A minibinder against a bacterial putative esterase

We begin with a glutamate. It sits on a strand of our target, a bacterial putative esterase, and brings a negative charge to a surface otherwise rich in isoleucines. Facing it is an 87-residue helical minibinder. Every structure and binding effect we discuss comes from computation, and none has been measured.

Here is the target: MTENSTIWFKDYTLEYLEGLRNANMGVHIGIHFTEIGPDFLIANMPVDHRTTQPFGILHGGASCVLSETLGSVAAWMTIDPEIHRAVGIEINANHVRAVTQGNVIGICKPLHVGKRTQVWQTDISEIATGKRVAISRLTVAIIEQGSLSTQKEAVHLKNSE

And here is the starting binder: GLKSFDLAEKYLASLQKAGADDPEALEKARREYAADKLKFLEENPDYPNARNFRGPVELTPEEQERLAKIQEKNYAKYLEKKAKEKK

Predicted structure:
């Protein structure tokens, strides 16, 4: 048995991510993280009145929210939040299949994890059929924190001391 | 470094291969994913777990009960690990 290693800065858990959910939009539309792998994140999103466009099809914008959520959290998990922050600077998506009900799954993996720039790809699929729904990329800038001491006092998940 | 084990991508590929209109093949893929995932979780007690398993597959009642037992055991190990790291 070989030792497990990850790209994450700390030993994050799904319980921690659920407590850290700061994206009000993600909570409102039902995004939930379901797996943290050594170098990937997975989340689900419902296809219902929260995420559909007026004709009942999953809104392409909702898929972008899923991708942005996954990529931003993944990028943040790779950095030391005391000295850096992660800021999304570009997102693109190709919407290749309509979905009208059920759930989609987003699987987010890194294409590039650099000191100043990261690129994360999210593949979005219909859970019931496995068919591809969208392909998306998020570019994240990694920038230095200015005065972080005040922010650290405001961010409050005391997991261990 | 250890290799990532990506069961979700394997499952989605199996569904695509089986075809959306074949209910027996789809159900077989679901049961195989559930079995593979449960085995993986038993063999990897340090793997992060969610309170709610929301994988791509709806589990049978028997699979749900087995998952709950695995998660309870693995969470107990996680708490023991965190208590030791505190010291």
């Amino acid at each position: 048995m070989t030792e497990n290693s990850t790209i994450w800065f700390k030993d994050y858990t799904l319980e921690y991510l659920e407590g850290l959910r700061n994206a009000n939009m993600g909570v409102h539309i039902g995004i939930h993280f379901t797996e943290i792998g050594p170098d990937f994140l997975i989340a689900n999103m419902p296809v219902d009145h929260r995420t559909t466009q007026p004709f009942g099809i999953l809104h392409g914008g909702a898929s972008c929210v899923l991708s942005e959520t996954l990529g931003s959290v993944a990028a943040w998990m790779t950095i030391d939040p005391e000295i850096h922050r992660a800021v999304g600077i570009e997102i693109n998506a190709n919407h290749v299949r309509a979905v009208t009900q059920g759930n989609v799954i987003g699987i987010c993996k890194p294409l590039h994890v650099g000191k100043r720039t990261q690129v994360w790809q999210t593949d979005i699929s219909e859970i019931a059929t496995g068919k591809r729904v969208a392909i998306s990329r998020l570019t994240v800038a990694i920038i230095e924190q200015g005065s972080l001491s005040t922010q650290k006092e405001a961010v409050h998940l005391k997991n261990s001391e | 470094g250890l290799k990532s084990f990506d069961l979700a991508e394997k499952y989605l590929a199996s569904l695509q291969k089986a075809g959306a209109d074949d209910p027996e093949a789809l159900e077989k893929a679901r049961r195989e994913y559930a079995a593979d995932k449960l085995k993986f979780l038993e063999e990897n007690p340090d793997y992060p777990n969610a309170r709610n398993f929301r994988g791509p597959v709806e589990l049978t009642p028997e699979e749900q009960e087995r998952l709950a037992k695995i998660q309870e055991k693995n969470y107990a190990k996680y708490l023991e690990k965190k208590a030791k790291e505190k010291k």

Our glutamate is target Glu35, which at the outset forms a salt bridge with binder Lys37 and a hydrogen bond with binder Tyr47. The binder's first helix lays Leu12, Leu15 and Gln16 against the target loop around Gly130, while a binder loop sets Pro48, Arg54 and Pro56 against target Ile36, Thr34 and Ile105, respectively. Each design mutates the best design so far and is judged against it.

1. The binding prediction for Leu2Arg is a gain. In the loop at the binder's start, leucine has no lasting contact with the target. Arginine reaches target Asp39, lies against it and forms a salt bridge. That pairing may outweigh the like charge of nearby target Lys109. We carry Arg2 forward.

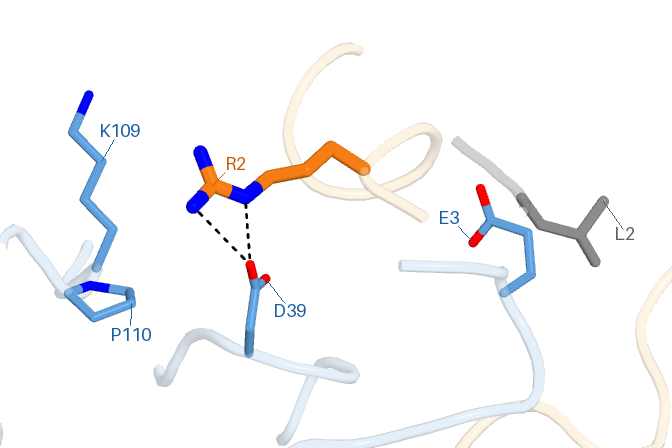
Leu2Arg near target Asp39 and Lys109, with the old binder overlaid on the new pose, the old side chain gray, the new one orange and target residues blue. Only one of the repeated predictions is pictured each time, with dashes for its possible hydrogen bonds; the discussion ignores those that don't recur across predictions.

2. For Phe40Trp, the model reports severely impaired binding. Binder Phe40, on the second helix, has no steady hold on the target here, yet with tryptophan the binder cannot be placed reliably. The contacts do not explain this, though a larger ring might disturb the binder's own packing.

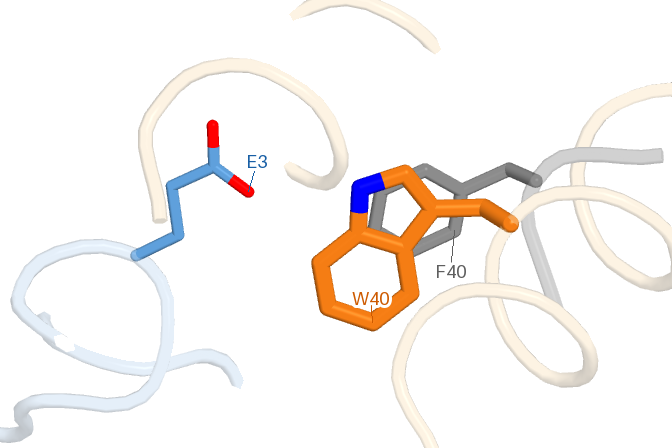
Phe40Trp on the binder, with target Glu3.

3. All told, the Arg2Lys variant is predicted to bind much more weakly. Arginine bridges to target Asp39; lysine keeps the positive charge but yields no dependable pose. Charge alone seems insufficient, and the longer reach and broad guanidinium group of arginine may matter in this arrangement. Arg2 stays.

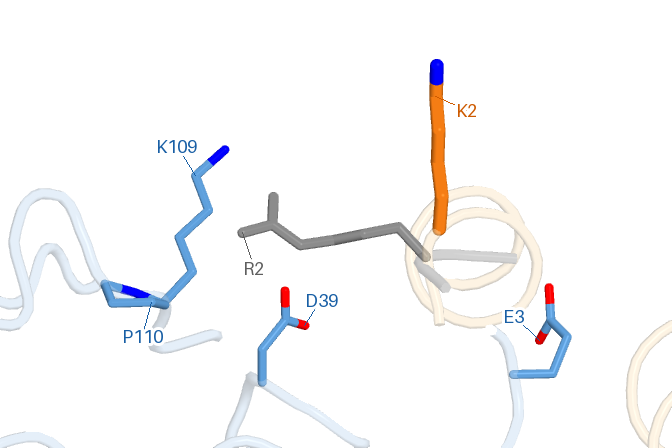
Arg2Lys beside target Glu3, Asp39 and Lys109.

4. The binder bearing Leu12Ile is expected to stick less well than the best design so far. From the first helix, leucine nestles against target Ile105, Ser125 and Gly130. With isoleucine, the placement becomes uncertain. Both are hydrophobic and equal in size, so branching close to the backbone probably suits this spot, or the helix, less well.

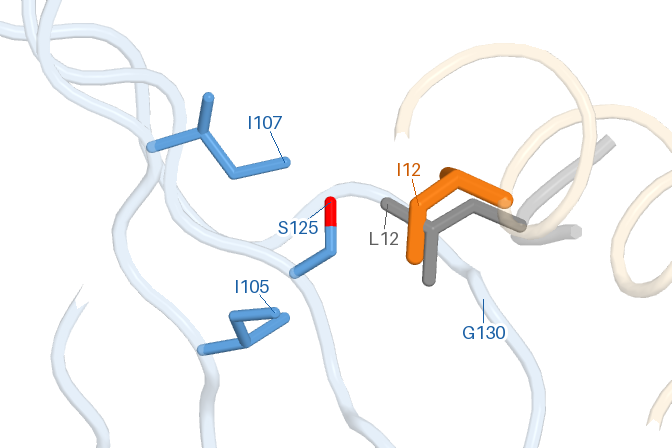
Leu12Ile among target Ile105, Ile107, Ser125 and Gly130.

5. In the model, the binder with Glu9Asp underperforms the best design so far. This first-helix glutamate, paired with target Lys109 in the starting complex, now only grazes target Ile107. Aspartate leaves the pose unresolved. So faint a contact explains little, although aspartate is generally the poorer helix former.

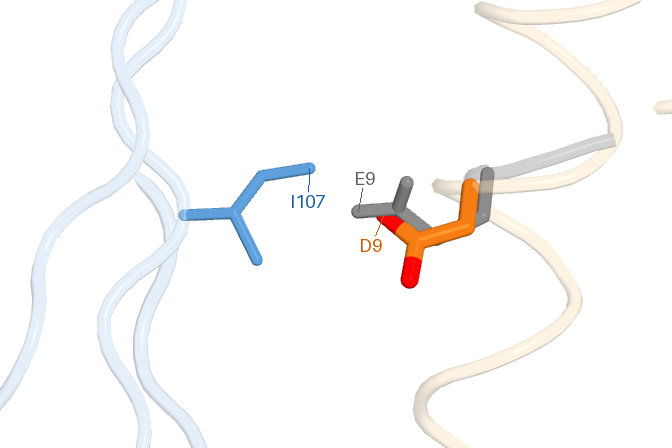
Glu9Asp next to target Ile107.

6. The computed verdict on Lys37Tyr is a large loss. Lysine reaches from the second helix to make the salt bridge with target Glu35. Tyrosine replaces that flexible, charged arm with a neutral ring, and no trustworthy pose emerges. We can infer that Glu35 favors a positive partner here, though the ring's bulk could also contribute.

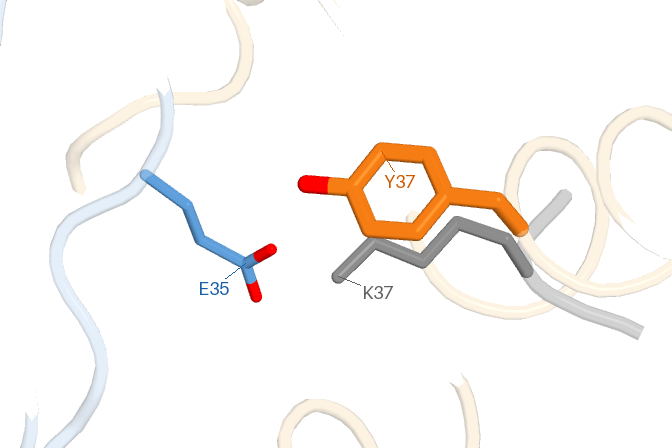
Lys37Tyr opposite target Glu35.

7. For Pro48Trp, the model returns impaired binding. The loop proline rests on target Ile36. Tryptophan instead meets target Thr6, Gly37 and Pro38, and binder Arg2 no longer lies against target Asp39. The big ring finds new neighbors, but these apparently do not repay the lost fit.

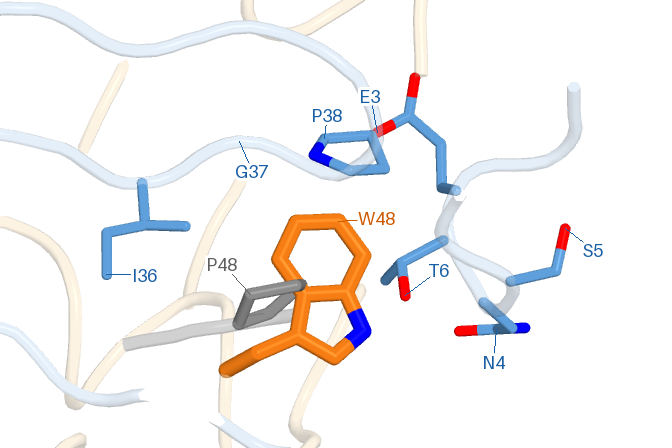
Pro48Trp with target Thr6, Ile36, Gly37 and Pro38.

8. Overall, the Arg30Tyr variant is computed to bind far more weakly. Arginine, on the second helix, just brushes target Ala128, and with tyrosine the model cannot settle on a binding arrangement. That marginal contact does not account for so large an effect.

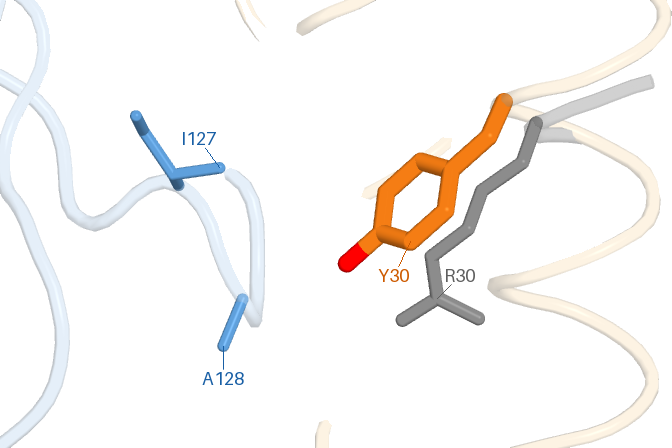
Arg30Tyr near target Ile127 and Ala128.

9. The binder bearing Asn49His is predicted to stick better than the best design so far. The loop asparagine touches target Ile36 and hydrogen-bonds to the backbone of target Leu14. Histidine keeps Ile36, spreads onto Gly37 and Pro38, and bonds to the Gly37 backbone instead. A flat ring with polar nitrogens plausibly suits this turn, offering both surface and a hydrogen bond.

Other contacts shift too. Binder Ser4 and Tyr47 give up their hydrogen bonds to target Glu35; Ser4 now bonds to target Glu3 and touches target Phe40, while Tyr47 leans on Glu3. Binder Arg2 loses its packing against target Asp39. The gain may reflect this whole rearrangement, and we keep His49.

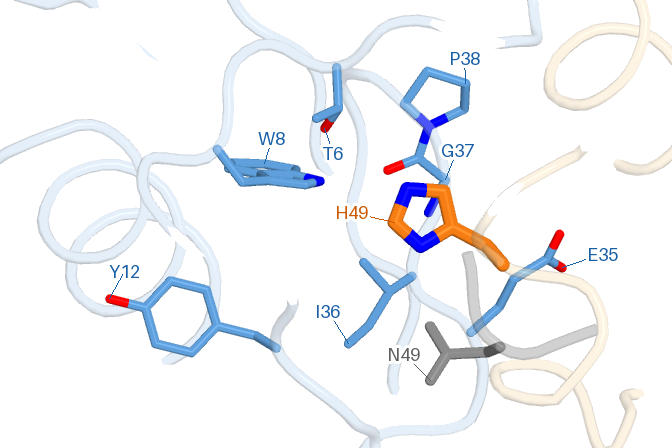
Asn49His beside target Ile36, Gly37 and Pro38.

10. The binder with Pro56Phe falls short of the best design so far in predicted binding. The loop proline sits on target Ile105, and phenylalanine adds target Ile127. However, binder His49 loses its Gly37 hydrogen bond and its Pro38 contact, and binder Ser4 switches from target Glu3 to Glu35. New contacts, from binder His49 to target Glu35 and a salt bridge from binder Arg51 to target Asp11, apparently cannot compensate. Proline may help by holding the loop's shape.

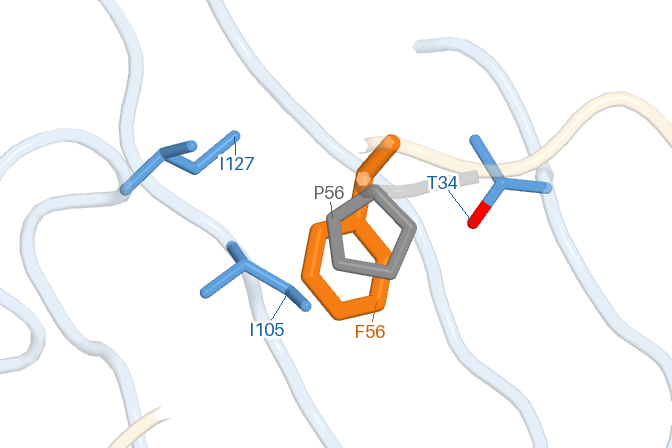
Pro56Phe with target Thr34, Ile105 and Ile127.

11. The binding prediction for Phe5Tyr is essentially no change. Either ring, projecting from the first helix, lies against target Phe40, Ile107 and Lys109, although with tyrosine binder Gly1 loses its backbone hydrogen bond to target Met1. The shared ring seems to do the work, and the hydroxyl adds no evident benefit. Phe5 remains.

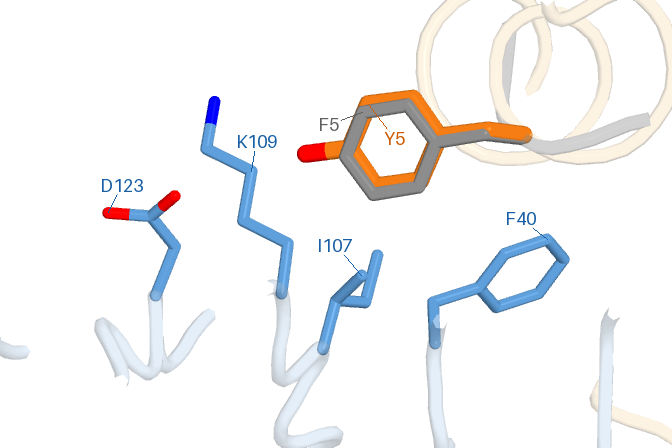
Phe5Tyr against target Phe40, Ile107 and Lys109.

12. For Ala8Asn, the model reports improved binding. Alanine, on the first helix, only skims target Ile42 and Ile107. Asparagine is long enough to rest on Ile42 and hydrogen-bond to target Glu35. Our glutamate thus gains a polar partner, and the modest amide probably fills spare room without crowding. Asn8 joins Arg2 and His49.

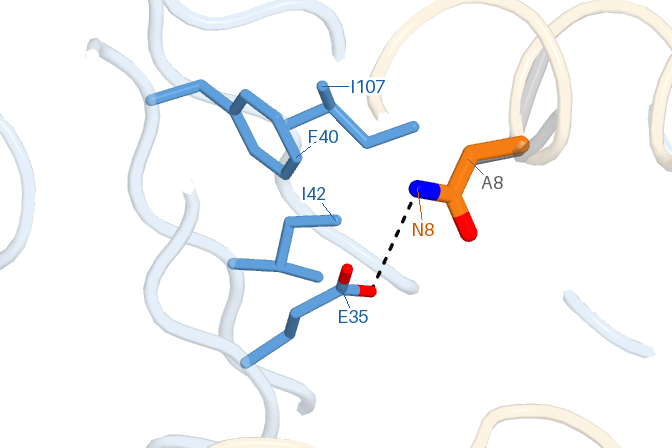
Ala8Asn among target Glu35, Phe40, Ile42 and Ile107.

13. On balance, the Leu26Ile variant is expected to bind about the same. Leucine on the second helix has only a glancing contact with target Ala128, and isoleucine has none that persists. This position appears to contribute little to the interface, and we retain leucine.

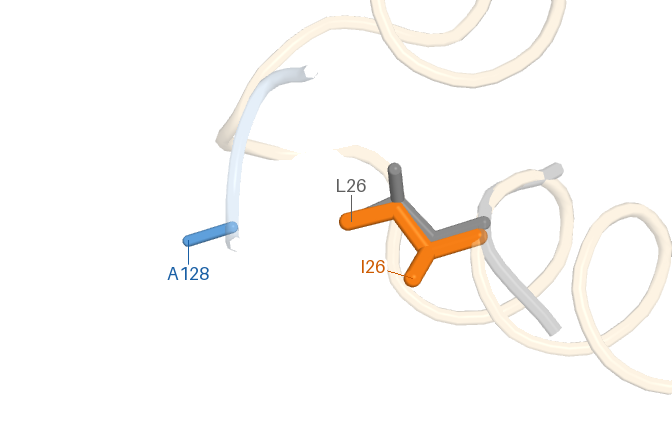
Leu26Ile near target Ala128.

14. The binder bearing Arg54Pro is modelled as sticking far worse than the best design so far. This loop arginine lies against target Leu14, and its backbone hydrogen-bonds to that of target Thr34. Proline keeps only a faint touch on Thr34. Further away, binder Ser4 leaves target Glu3 and Phe40, and both it and binder Tyr47 return to bonding with Glu35. Proline lacks arginine's reach and constrains the backbone, either of which could unseat the loop.

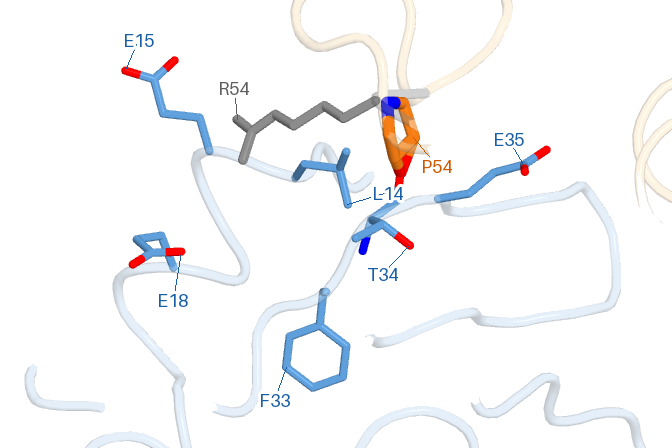
Arg54Pro beside target Leu14, Phe33 and Thr34.

15. The binder with Arg2Leu roughly matches the best design so far in computed binding. By now Arg2 has no salt bridge to target Asp39; it bonds to target Glu3 through its backbone and still sits near the like charge of target Lys109. Leucine makes no lasting contact, and binder Lys3 trades its backbone bond to Glu3 for packing. Arginine's early advantage seems to have depended on the earlier pose. Arg2 stays, since reverting gains nothing.

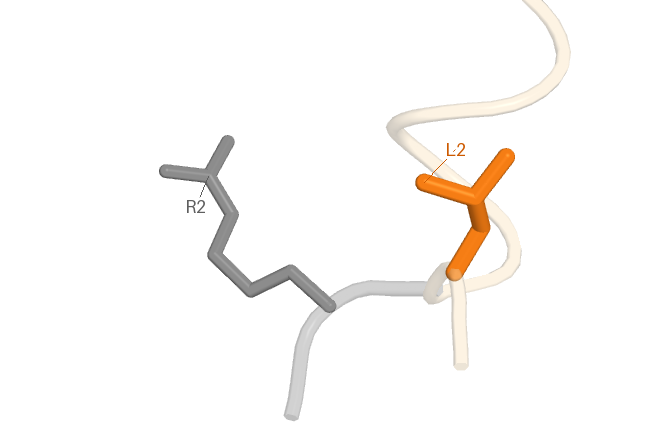
Arg2Leu, with the old binder overlaid on the new pose and no target residue close enough to draw.

16. The computed verdict on Ser4Tyr is a heavy loss. Serine, near the start of the first helix, hydrogen-bonds to target Glu3 through both backbone and side chain, and tucks against target Phe40. Tyrosine gives all that up and merely leans on target Glu35. It also has a hydroxyl, but probably holds it too far out, on a ring too large for this niche.

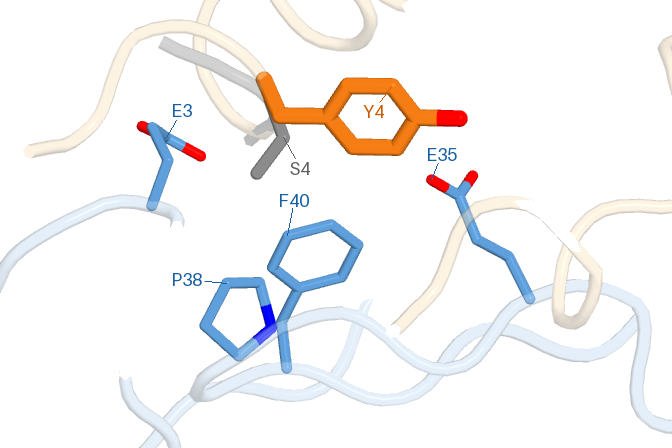
Ser4Tyr among target Glu3, Glu35, Pro38 and Phe40.

17. For Arg54Ile, the model returns impaired binding. Isoleucine keeps neither arginine's contact with target Leu14 nor the backbone bond to target Thr34. Again binder Ser4 leaves target Glu3 and Phe40, and joins binder Tyr47 in bonding to Glu35. Because isoleucine has an ordinary backbone, proline's constraint cannot be the whole story at this position. Arginine's long side chain likely helps seat the loop.

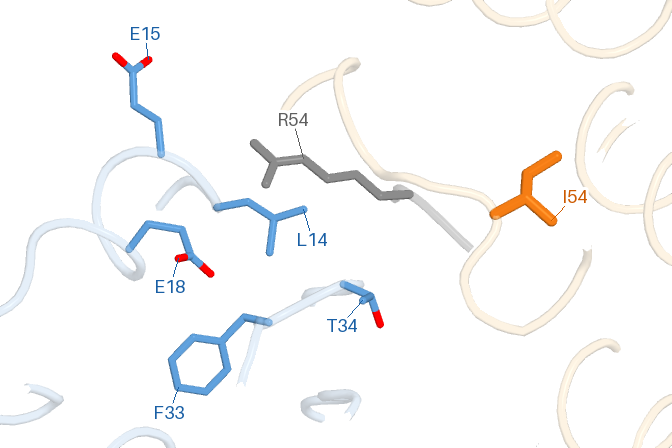
Arg54Ile beside target Leu14, Phe33 and Thr34.

Our best design overall is Leu2Arg/Ala8Asn/Asn49His, predicted to bind far better than the start, with a confidently modelled interface.

Its sequence is: GRKSFDLNEKYLASLQKAGADDPEALEKARREYAADKLKFLEENPDYPHARNFRGPVELTPEEQERLAKIQEKNYAKYLEKKAKEKK

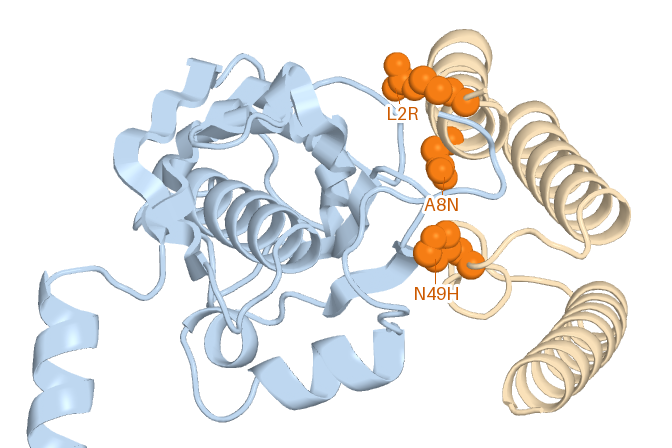
The final complex, with the target pale blue, the binder pale orange and the side chains that differ from the start as orange spheres.

So what does this target want? At target Glu35, the predictions favor a positive partner, binder Lys37, alongside a compact hydrogen bonder, Asn8. Along the binder's first helix they favor a small polar Ser4 for target Glu3, an aromatic ring at position 5 over target Phe40, Ile107 and Lys109, and leucine at position 12 by target Gly130. In the binder's loop they favor His49 against target Ile36, Gly37 and Pro38, the long Arg54 by target Leu14 and Thr34, and prolines at 48 and 56. Binder Arg2 helps early but appears dispensable in the final pose.

The predictions argue against the larger aromatic side chains tried at binder positions 4, 30, 37, 40, 48 and 56, and against proline or isoleucine at 54. They also warn against swaps that merely look conservative, namely Arg2Lys, Glu9Asp and Leu12Ile. On this surface they favor side chains of just the right reach and shape, which add a contact while leaving the binder well seated.